Reshaping a nanobody against a Hyphomicrobiales transcriptional regulatory protein

The target, a transcriptional regulatory protein from Hyphomicrobiales or one domain of it: MKRLEENGAIEKYVAVLNHANLGYNNIAFVEITLDKHDDKVLDRFGTALSRIPEVMEAYLVTGDYDYLIKVVVRDTDHYERFLRQSLYRIPGIRQSRTTFGLRTLKRQISIDPSKAGPP

The starting binder, a nanobody: EVQLVESGGGLVQTGGSLRLSCTASGSISDFLSLGWYRQVPGTQYELVAGIMDDGDTFYEDSVKGRFTISRDNAKNTLYLQMNSLKPEDTGMYYCAGINYPTEEKSWGQGTQVTVSS

Folding the sequences together gives this model.
Amino acid sequence: MKRLEENGAIEKYVAVLNHANLGYNNIAFVEITLDKHDDKVLDRFGTALSRIPEVMEAYLVTGDYDYLIKVVVRDTDHYERFLRQSLYRIPGIRQSRTTFGLRTLKRQISIDPSKAGPP
Amino acid sequence: EVQLVESGGGLVQTGGSLRLSCTASGSISDFLSLGWYRQVPGTQYELVAGIMDDGDTFYEDSVKGRFTISRDNAKNTLYLQMNSLKPEDTGMYYCAGINYPTEEKSWGQGTQVTVSS
Repeated sequence: MKRLEENGAIEKYVAVLNHANLGYNNIAFVEITLDKHDDKVLDRFGTALSRIPEVMEAYLVTGDYDYLIKVVVRDTDHYERFLRQSLYRIPGIRQSRTTFGLRTLKRQISIDPSKAGPP
Repeated sequence: EVQLVESGGGLVQTGGSLRLSCTASGSISDFLSLGWYRQVPGTQYELVAGIMDDGDTFYEDSVKGRFTISRDNAKNTLYLQMNSLKPEDTGMYYCAGINYPTEEKSWGQGTQVTVSS
């Protein structure tokens, strides 16, 4: 721990919360396609996504859609409010597709440092 | 199936005004997002203006200050007031909304706007 900290390999310390215990029982994965794909539109959309509290992870991706996001919400009513009051307040969405996670099978936040080789 | 029907297009001289209307067969408050798009034949659709549930608006830069989007939930109608029209505003104008729970866009059939020089 101390050697990794001195090297800057440890970025920060965070608590890993039990979201279900806090009443956040739903994980949703949302695929988002935009109307336009120029750099300014993509940058503006990404910045807006990063400000939404329900969005835990957001990625600009390759393939048939533009963004993949992971969303954590309390229930389906909260999910609908997220769509109406947060996601779809950002202009330029052509469509989205939501897939709900049924069960978390693995959640690993950091790689195992004992398996990290020299560069 | 919620249908969107546009009206109010037509021929107008440069500098003129038109008001587009879009009436939904269901409640416009059921859409996640509402807006106006336009297309010049042979080009992609472009978002012209959008309006959110809380009344916040968005405008494409080329129409800002000239166009005003609004809605009337009691009349189930979305509007686009277009002022100071230019020939480059010519195109087919579509009302569109994002459906819930499908999260897919529904389109009207469009109304033609033609601005003569």

The site combines helical target residues (including Y79, E80, L83, R84, Y88 and R89), a strand from R94 to T98, and loops bearing D35, P91 and I93. It offers charged side chains, hydrophobic surface and exposed backbone. The binder's CDR1 faces target R84 and Y88, CDR2 faces target R89 and P91, and CDR3 reaches the strand.

Numbering is sequential along each chain and follows no antibody scheme. Every swap is in the binder, and each mutant is compared with the parent, the best design so far. All structures and effects on binding are inferred by computation, not measured.

1. Binder F58, in CDR2, rests against target P91. Assume F58Y is introduced. Is binding predicted to drop? Result: No, it is predicted to rise, and this mutant becomes the parent. Tyrosine keeps an aromatic face against the proline, while binder I98 now reaches target I93 and binder E103 reaches target R97. The added hydroxyl has no evident partner, so the cause of the gain is uncertain.

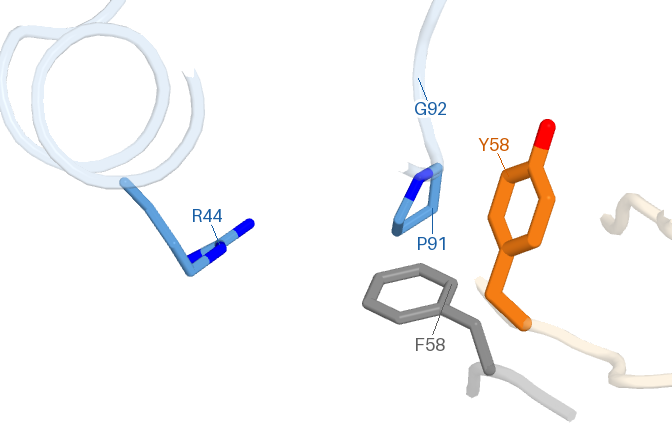
F58Y with target R44, P91 and G92, showing the old side chain in gray, the new in orange and target residues in blue. Only one of the repeated predictions is pictured each time, with dashes for its possible hydrogen bonds; only those that persist from model to model count as bonds in the text.

2. Binder K105, in CDR3, forms a salt bridge with target D35 and lies along target R94, hydrogen-bonding to its backbone. What does K105S do to binding? Result: It is predicted to impair binding severely, and the parent stays. The mutant cannot be placed reliably on the target. Serine lacks lysine's reach and charge, which this parent apparently relies on.

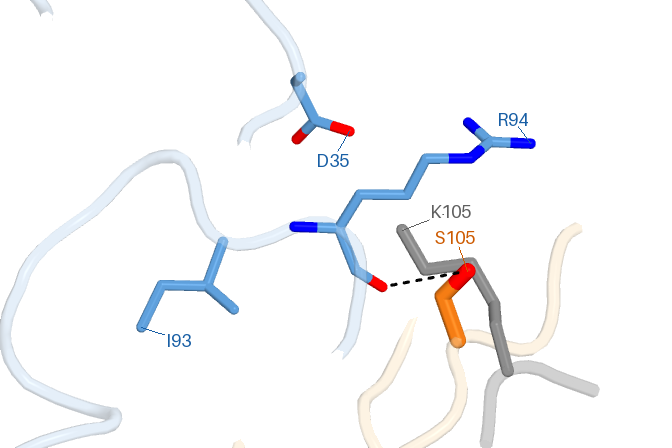
K105S with target D35, I93 and R94.

3. Binder F31, in CDR1, hydrogen-bonds to target R84 through its own backbone. After F31I, does the binder bind more or less avidly? Result: Apparently neither; predicted binding is about level, and F31 stays. The backbone bond survives, binder S33 gains contact with target Y88, and contacts with target I93 and R97 lapse. Another hydrophobic side chain seems able to serve here.

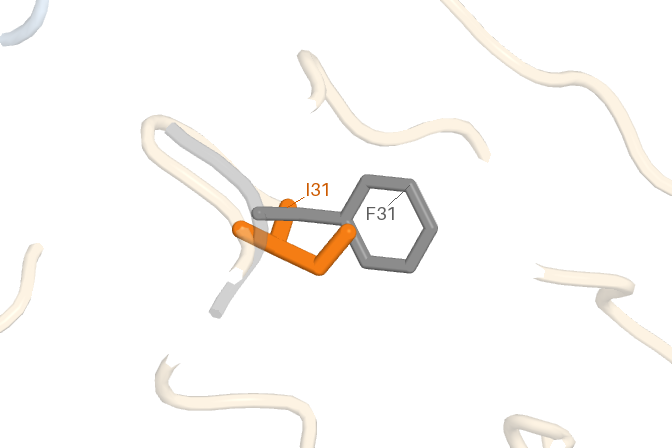
F31I, with no target residue near enough to draw.

4. Binder I98, in CDR3, nestles against target Y88 and I93. Suppose we make I98M. Is binding predicted to drop? Result: Yes, it is predicted to drop steeply, so I98 stays. No dependable binding arrangement emerges. Methionine is also hydrophobic, but longer and more flexible, which suggests that isoleucine's compact, branched shape matters.

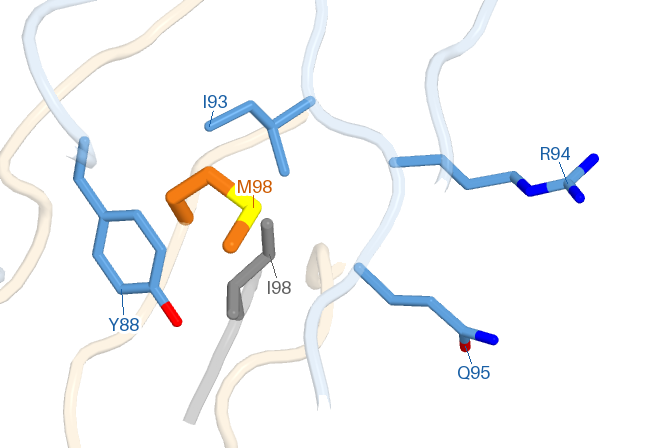
I98M with target Y88, I93, R94 and Q95.

5. Binder L32 sits against target L83, R84 and Y88, and binder S33 grazes that tyrosine. Binder E103 hydrogen-bonds to target Y79, S96 and T98 and touches target L83 and R97. What does L32P+S33N+E103S do to binding? Result: It impairs predicted binding and is set aside. The binder shifts, with P32 and N33 meeting target R89 and F31 losing its bond to target R84. S103 keeps a backbone pairing with target S96 and bonds to target Y88, but glutamate's side-chain network is gone. The new contacts apparently fail to compensate, though no single swap can be blamed.

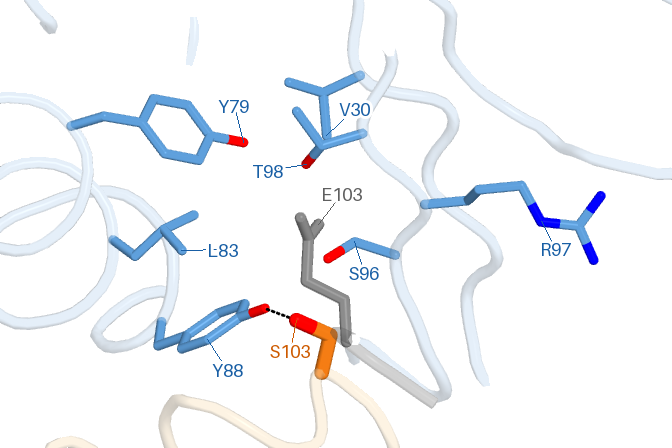
E103S with target V30, Y79, L83, Y88, S96, R97 and T98.

6. Binder Y100 leans on target E80 and L83, binder E103 bonds to target Y79, S96 and T98, and binder K105 pairs with target D35. After Y100F+E103Q+K105L, is binding more or less avid? Result: Much less avid, by prediction, and the parent stands. The binder's position becomes uncertain. Removing both charges from CDR3 plausibly weakens its polar attachments, but the swaps' effects cannot be separated.

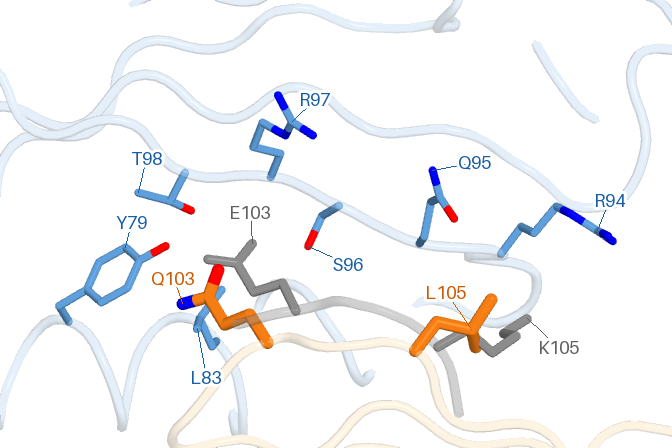
E103Q+K105L, laid onto the parent's pose, with target Y79, L83 and R94 to T98.

7. Binder I98 still lies against target Y88 and I93. Assume I98Y is introduced. Is binding expected to drop? Result: Yes, a large drop is predicted, and the swap is discarded. The mutant finds no convincing seat on the target. As with methionine, the likely trouble is a longer side chain in a space suited to isoleucine.

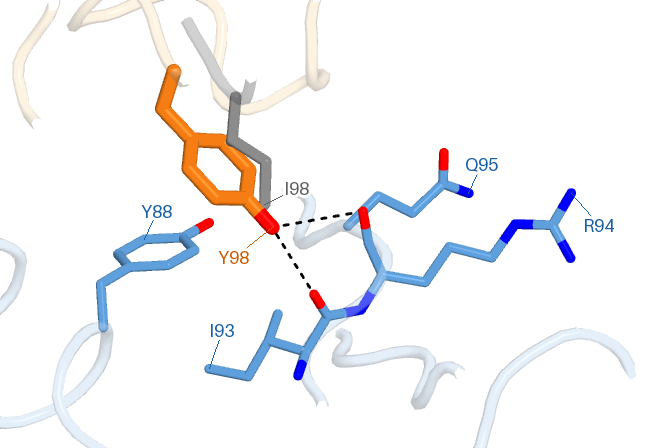
I98Y with target Y88, I93, R94 and Q95.

8. Binder M52, in CDR2, lies against target R89. Can you say what M52F does to binding? Result: It enhances predicted binding, giving a new parent. Phenylalanine touches both R89 and P91 of the target, although binder I98 and E103 give up contact with target I93 and R97, respectively. A flat, rigid ring probably covers the arginine's stem and the nearby proline better than methionine can.

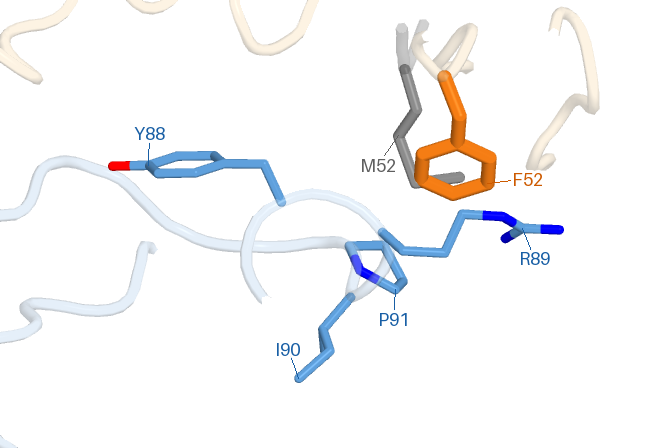
M52F with target Y88, R89, I90 and P91.

9. Binder K105 now pairs with target D35, touches target R94 and bonds to the backbone of target I93. After K105S, does this parent bind more or less avidly? Result: Apparently neither; predicted binding looks unchanged, and K105 is retained. Serine only brushes target R94 and Q95, while binder E103 gains a bond to target Y79. The same swap is very costly in mutant 2, so F52 may anchor the binder well enough to make the salt bridge dispensable.

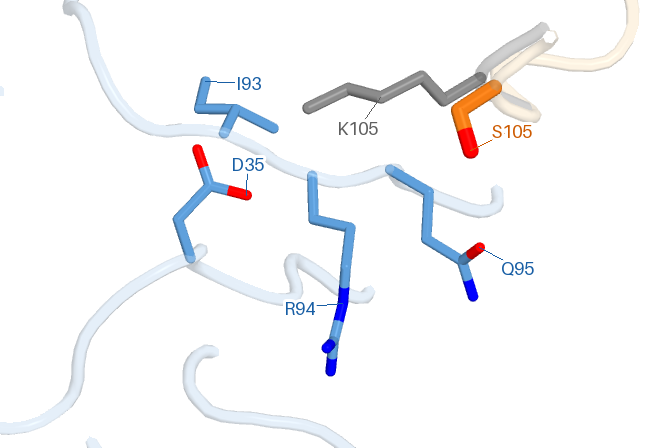
K105S with target D35, I93, R94 and Q95.

10. Binder E104 makes only glancing contact with target Q95. Suppose E104K reverses its charge. Is binding predicted to drop? Result: No, it is predicted to stay about level, and the parent is kept. Lysine skims the same glutamine. Neither side chain forms a salt bridge with the target, which probably explains the indifference to charge.

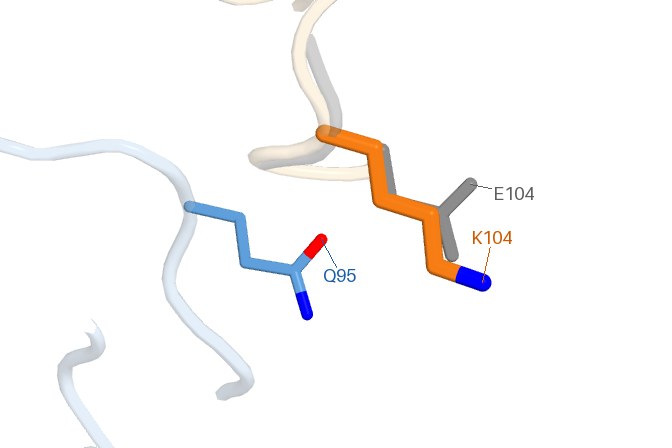
E104K with target Q95.

11. Binder F31 bonds through its backbone to target R84, while binder D53 and D54 form salt bridges with target R84 and R89, respectively. What does F31W+D53N+D54R do to binding? Result: It greatly impairs predicted binding and is rejected. No trustworthy complex emerges. Removing two acids and adding a positive charge beside target arginines is probably unfavorable, though the bulky tryptophan may also contribute.

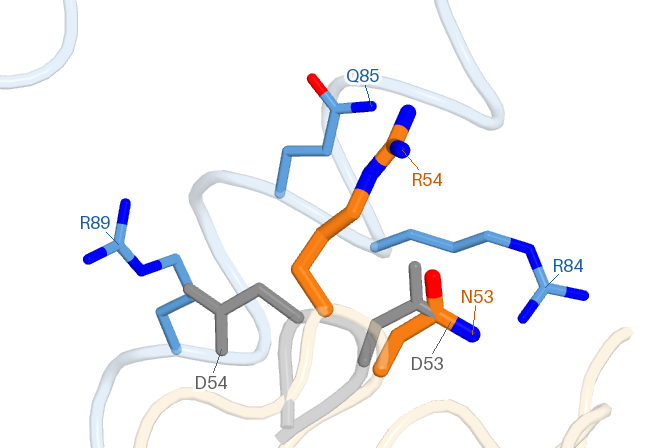
D53N+D54R with target R84, Q85 and R89.

12. The backbone of binder D30 bonds to target R84, binder L32 contacts target L83, R84 and Y88, and binder Y58 covers target P91. After D30R+L32R+Y58P, is binding more or less avid? Result: Far less avid, the prediction suggests, so the parent remains. The binder has no clear placement. The new arginines may repel target R84, and proline removes an aromatic ring and may distort the backbone; any of these could be responsible.

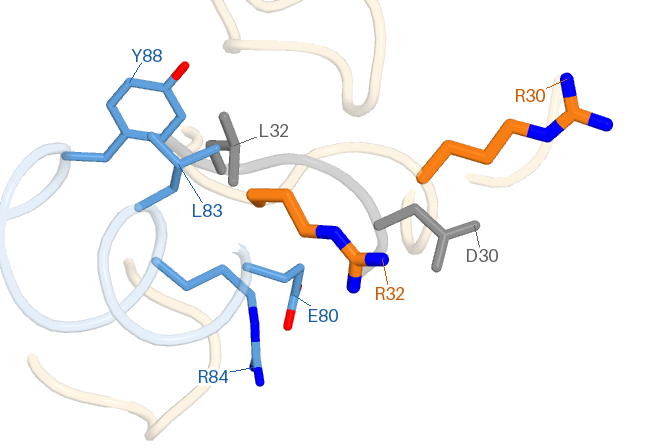
D30R+L32R with target E80, L83, R84 and Y88.

13. Binder S29 bonds through its backbone to target R84, binder D56 pairs with target R89, and binder Y58 rests on target P91. Assume S29Y+D56W+Y58F is introduced. Is binding predicted to drop? Result: Yes, it is predicted to drop, and none is kept. The backbone bond and proline contact persist, and binder F52 gains contact with target Y88. W56 touches target R89 but cannot form a salt bridge. That loss and the reversal of F58Y are both plausible causes.

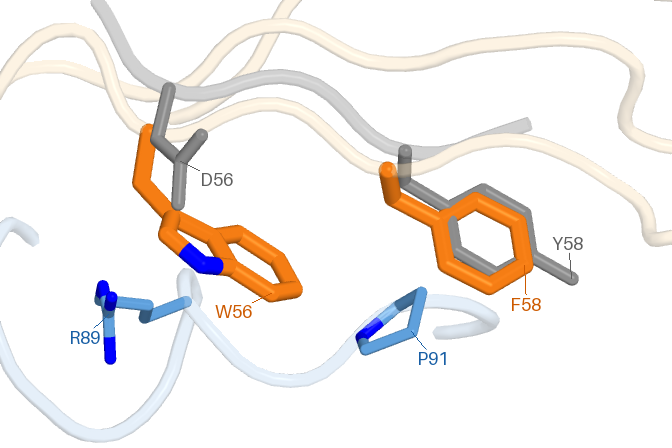
D56W+Y58F with target R89 and P91.

14. Binder F52 spans target R89 and P91, binder Y100 meets target E80 and L83, and binder K105 pairs with target D35. What does F52Q+Y100H+K105S do to binding? Result: It sharply impairs predicted binding, and the parent stays. How the mutant would sit is unresolved. Since this parent tolerates K105S alone, suspicion falls on replacing two aromatic residues with smaller, more polar ones, perhaps compounded by the missing lysine.

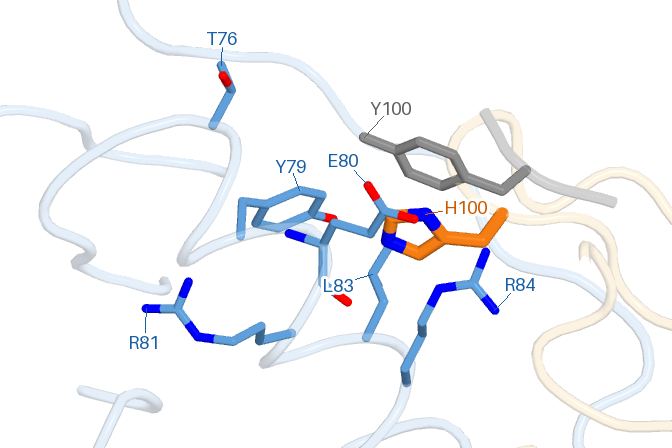
Y100H, laid onto the parent's pose, with target T76, Y79, E80, R81, L83 and R84.

15. In CDR1, binder D30 bonds through its backbone to target R84, binder S33 grazes target Y88, and binder L34 has no consistent target contact. After D30I+S33T+L34M, does the binder bind more or less avidly? Result: More avidly, by prediction, and all three swaps enter the parent. I30 only brushes target R84, T33 skims target Y88, and M34 still lacks a steady partner, while binder E103 gains a bond to target Y79. These contacts explain little; the swaps may together alter how CDR1 is supported.

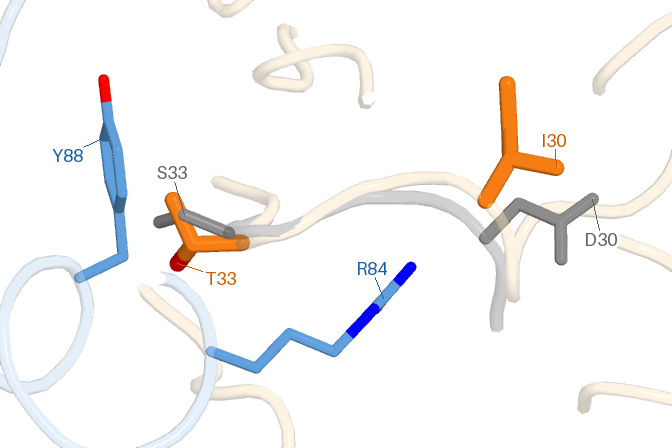
D30I+S33T with target R84 and Y88.

16. Binder F31 still meets target R84 only through a backbone bond. Suppose we make F31Q. Is binding expected to drop? Result: Yes, it is predicted to fall a long way, so F31 stays. Q31 has no lasting target contact, and binder S29, L32 and F52 lose hold of target R84, L83 and P91, respectively, despite new contacts elsewhere. Given that an earlier parent accepts isoleucine, a hydrophobic side chain here probably keeps CDR1 in shape.

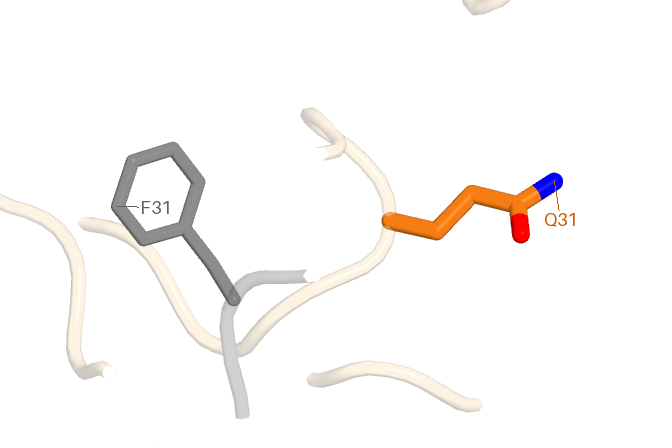
F31Q, with the parent laid onto the mutant's pose and no target residue near enough to draw.

17. Binder E103 hydrogen-bonds to target Y79, S96 and T98, and also pairs backbone to backbone with that serine. What does E103I do to binding? Result: It is predicted to impair binding heavily, and E103 stays. Isoleucine lies against target Y88 and S96 but makes none of those bonds. This cluster of target hydroxyls appears to favor a long hydrogen-bond acceptor, consistent with the serine in mutant 5, and perhaps a charged one, given the glutamine in mutant 6.

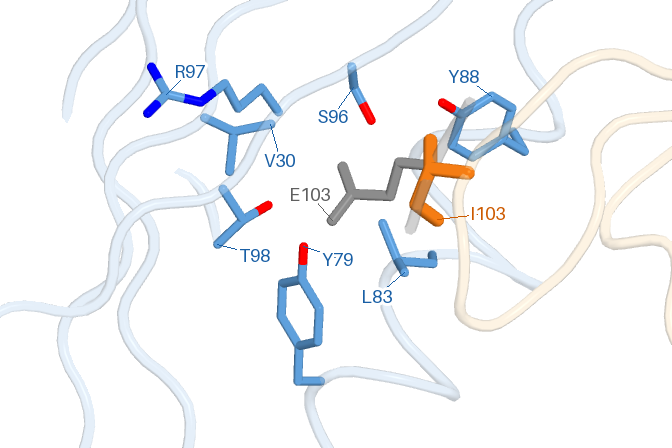
E103I with target V30, Y79, L83, Y88, S96, R97 and T98.

18. In this parent, binder I98 rests against target Y88. After I98Y, is binding more or less avid? Result: Much less avid, the prediction says, and isoleucine remains. Again the binder cannot be positioned with confidence. The intervening gains do not rescue this swap, which supports a lasting constraint on side-chain shape.

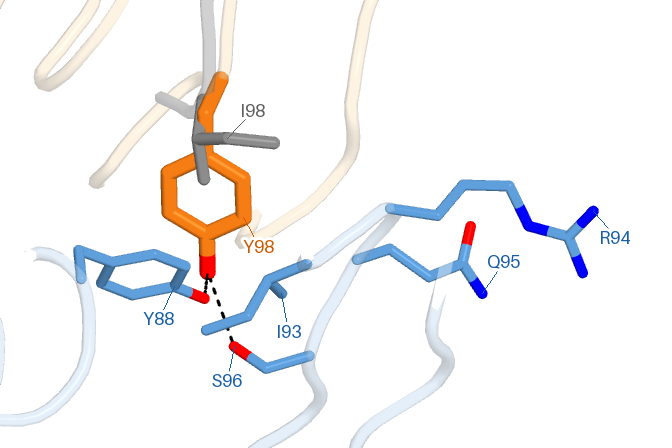
I98Y with target Y88, I93, R94, Q95 and S96.

19. Binder L32 fits among target L83, R84 and Y88. Assume L32F is introduced. Is binding predicted to drop? Result: Yes, a large drop is predicted, and L32 stays. Phenylalanine touches the same residues, but binder S29 and F31 lose their backbone bonds to target R84, and binder Y37 sits less closely against target D35. The larger ring probably props its neighbors away from the target.

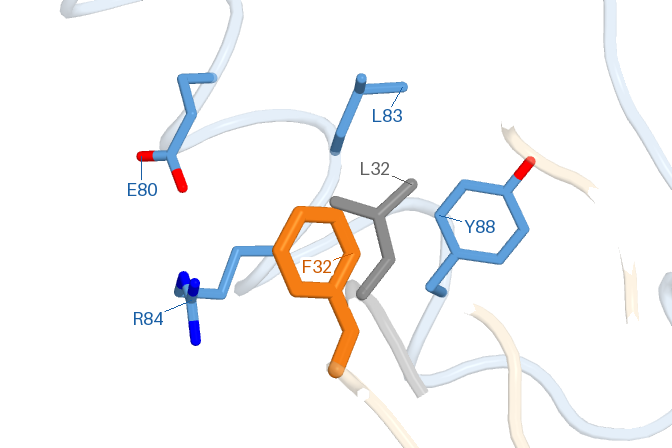
L32F with target E80, L83, R84 and Y88.

The best design is mutant 15, carrying D30I+S33T+L34M+M52F+F58Y. It is predicted to bind far better than the starting nanobody, with moderate confidence in the modelled interface.

Its sequence: EVQLVESGGGLVQTGGSLRLSCTASGSISIFLTMGWYRQVPGTQYELVAGIFDDGDTYYEDSVKGRFTISRDNAKNTLYLQMNSLKPEDTGMYYCAGINYPTEEKSWGQGTQVTVSS

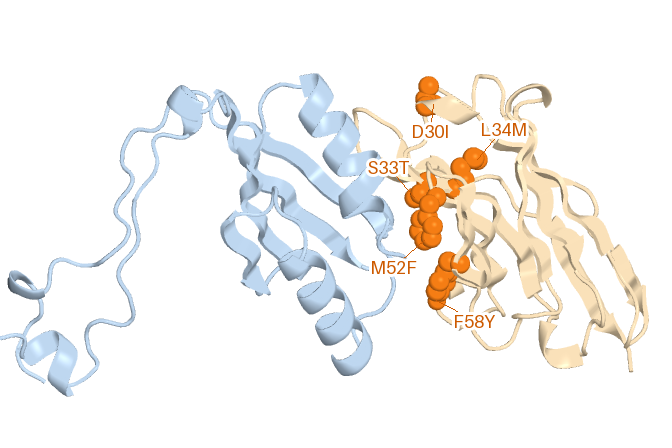
The final complex, with the target pale blue, the binder pale orange and side chains that differ from the start as orange spheres.

So what does this target want from a binder? Around target R89 and P91, the predictions favor aromatic rings, supplied by binder F52 and Y58. They also appear to favor acids at binder positions 53, 54 and 56, facing target R84 and R89, although these are changed only in combinations.

In the binder's CDR1, the predictions favor leucine at 32, a hydrophobic residue at 31, and a backbone placed to bond with target R84. Binder I30, T33 and M34 are favored as a set. In CDR3, they favor compact I98 against target Y88 and E103 among the hydroxyls of target Y79, S96 and T98. Binder Y100 covers target E80 and L83 but is never changed alone. Binder K105, opposite target D35, is the safer choice, since its importance depends on the parent, while binder position 104 accepts either charge.

The predictions argue against longer or bulkier side chains at binder positions 32 and 98, glutamine at 31, loss of the glutamate at 103 and, more tentatively, positive charge near the target's arginines.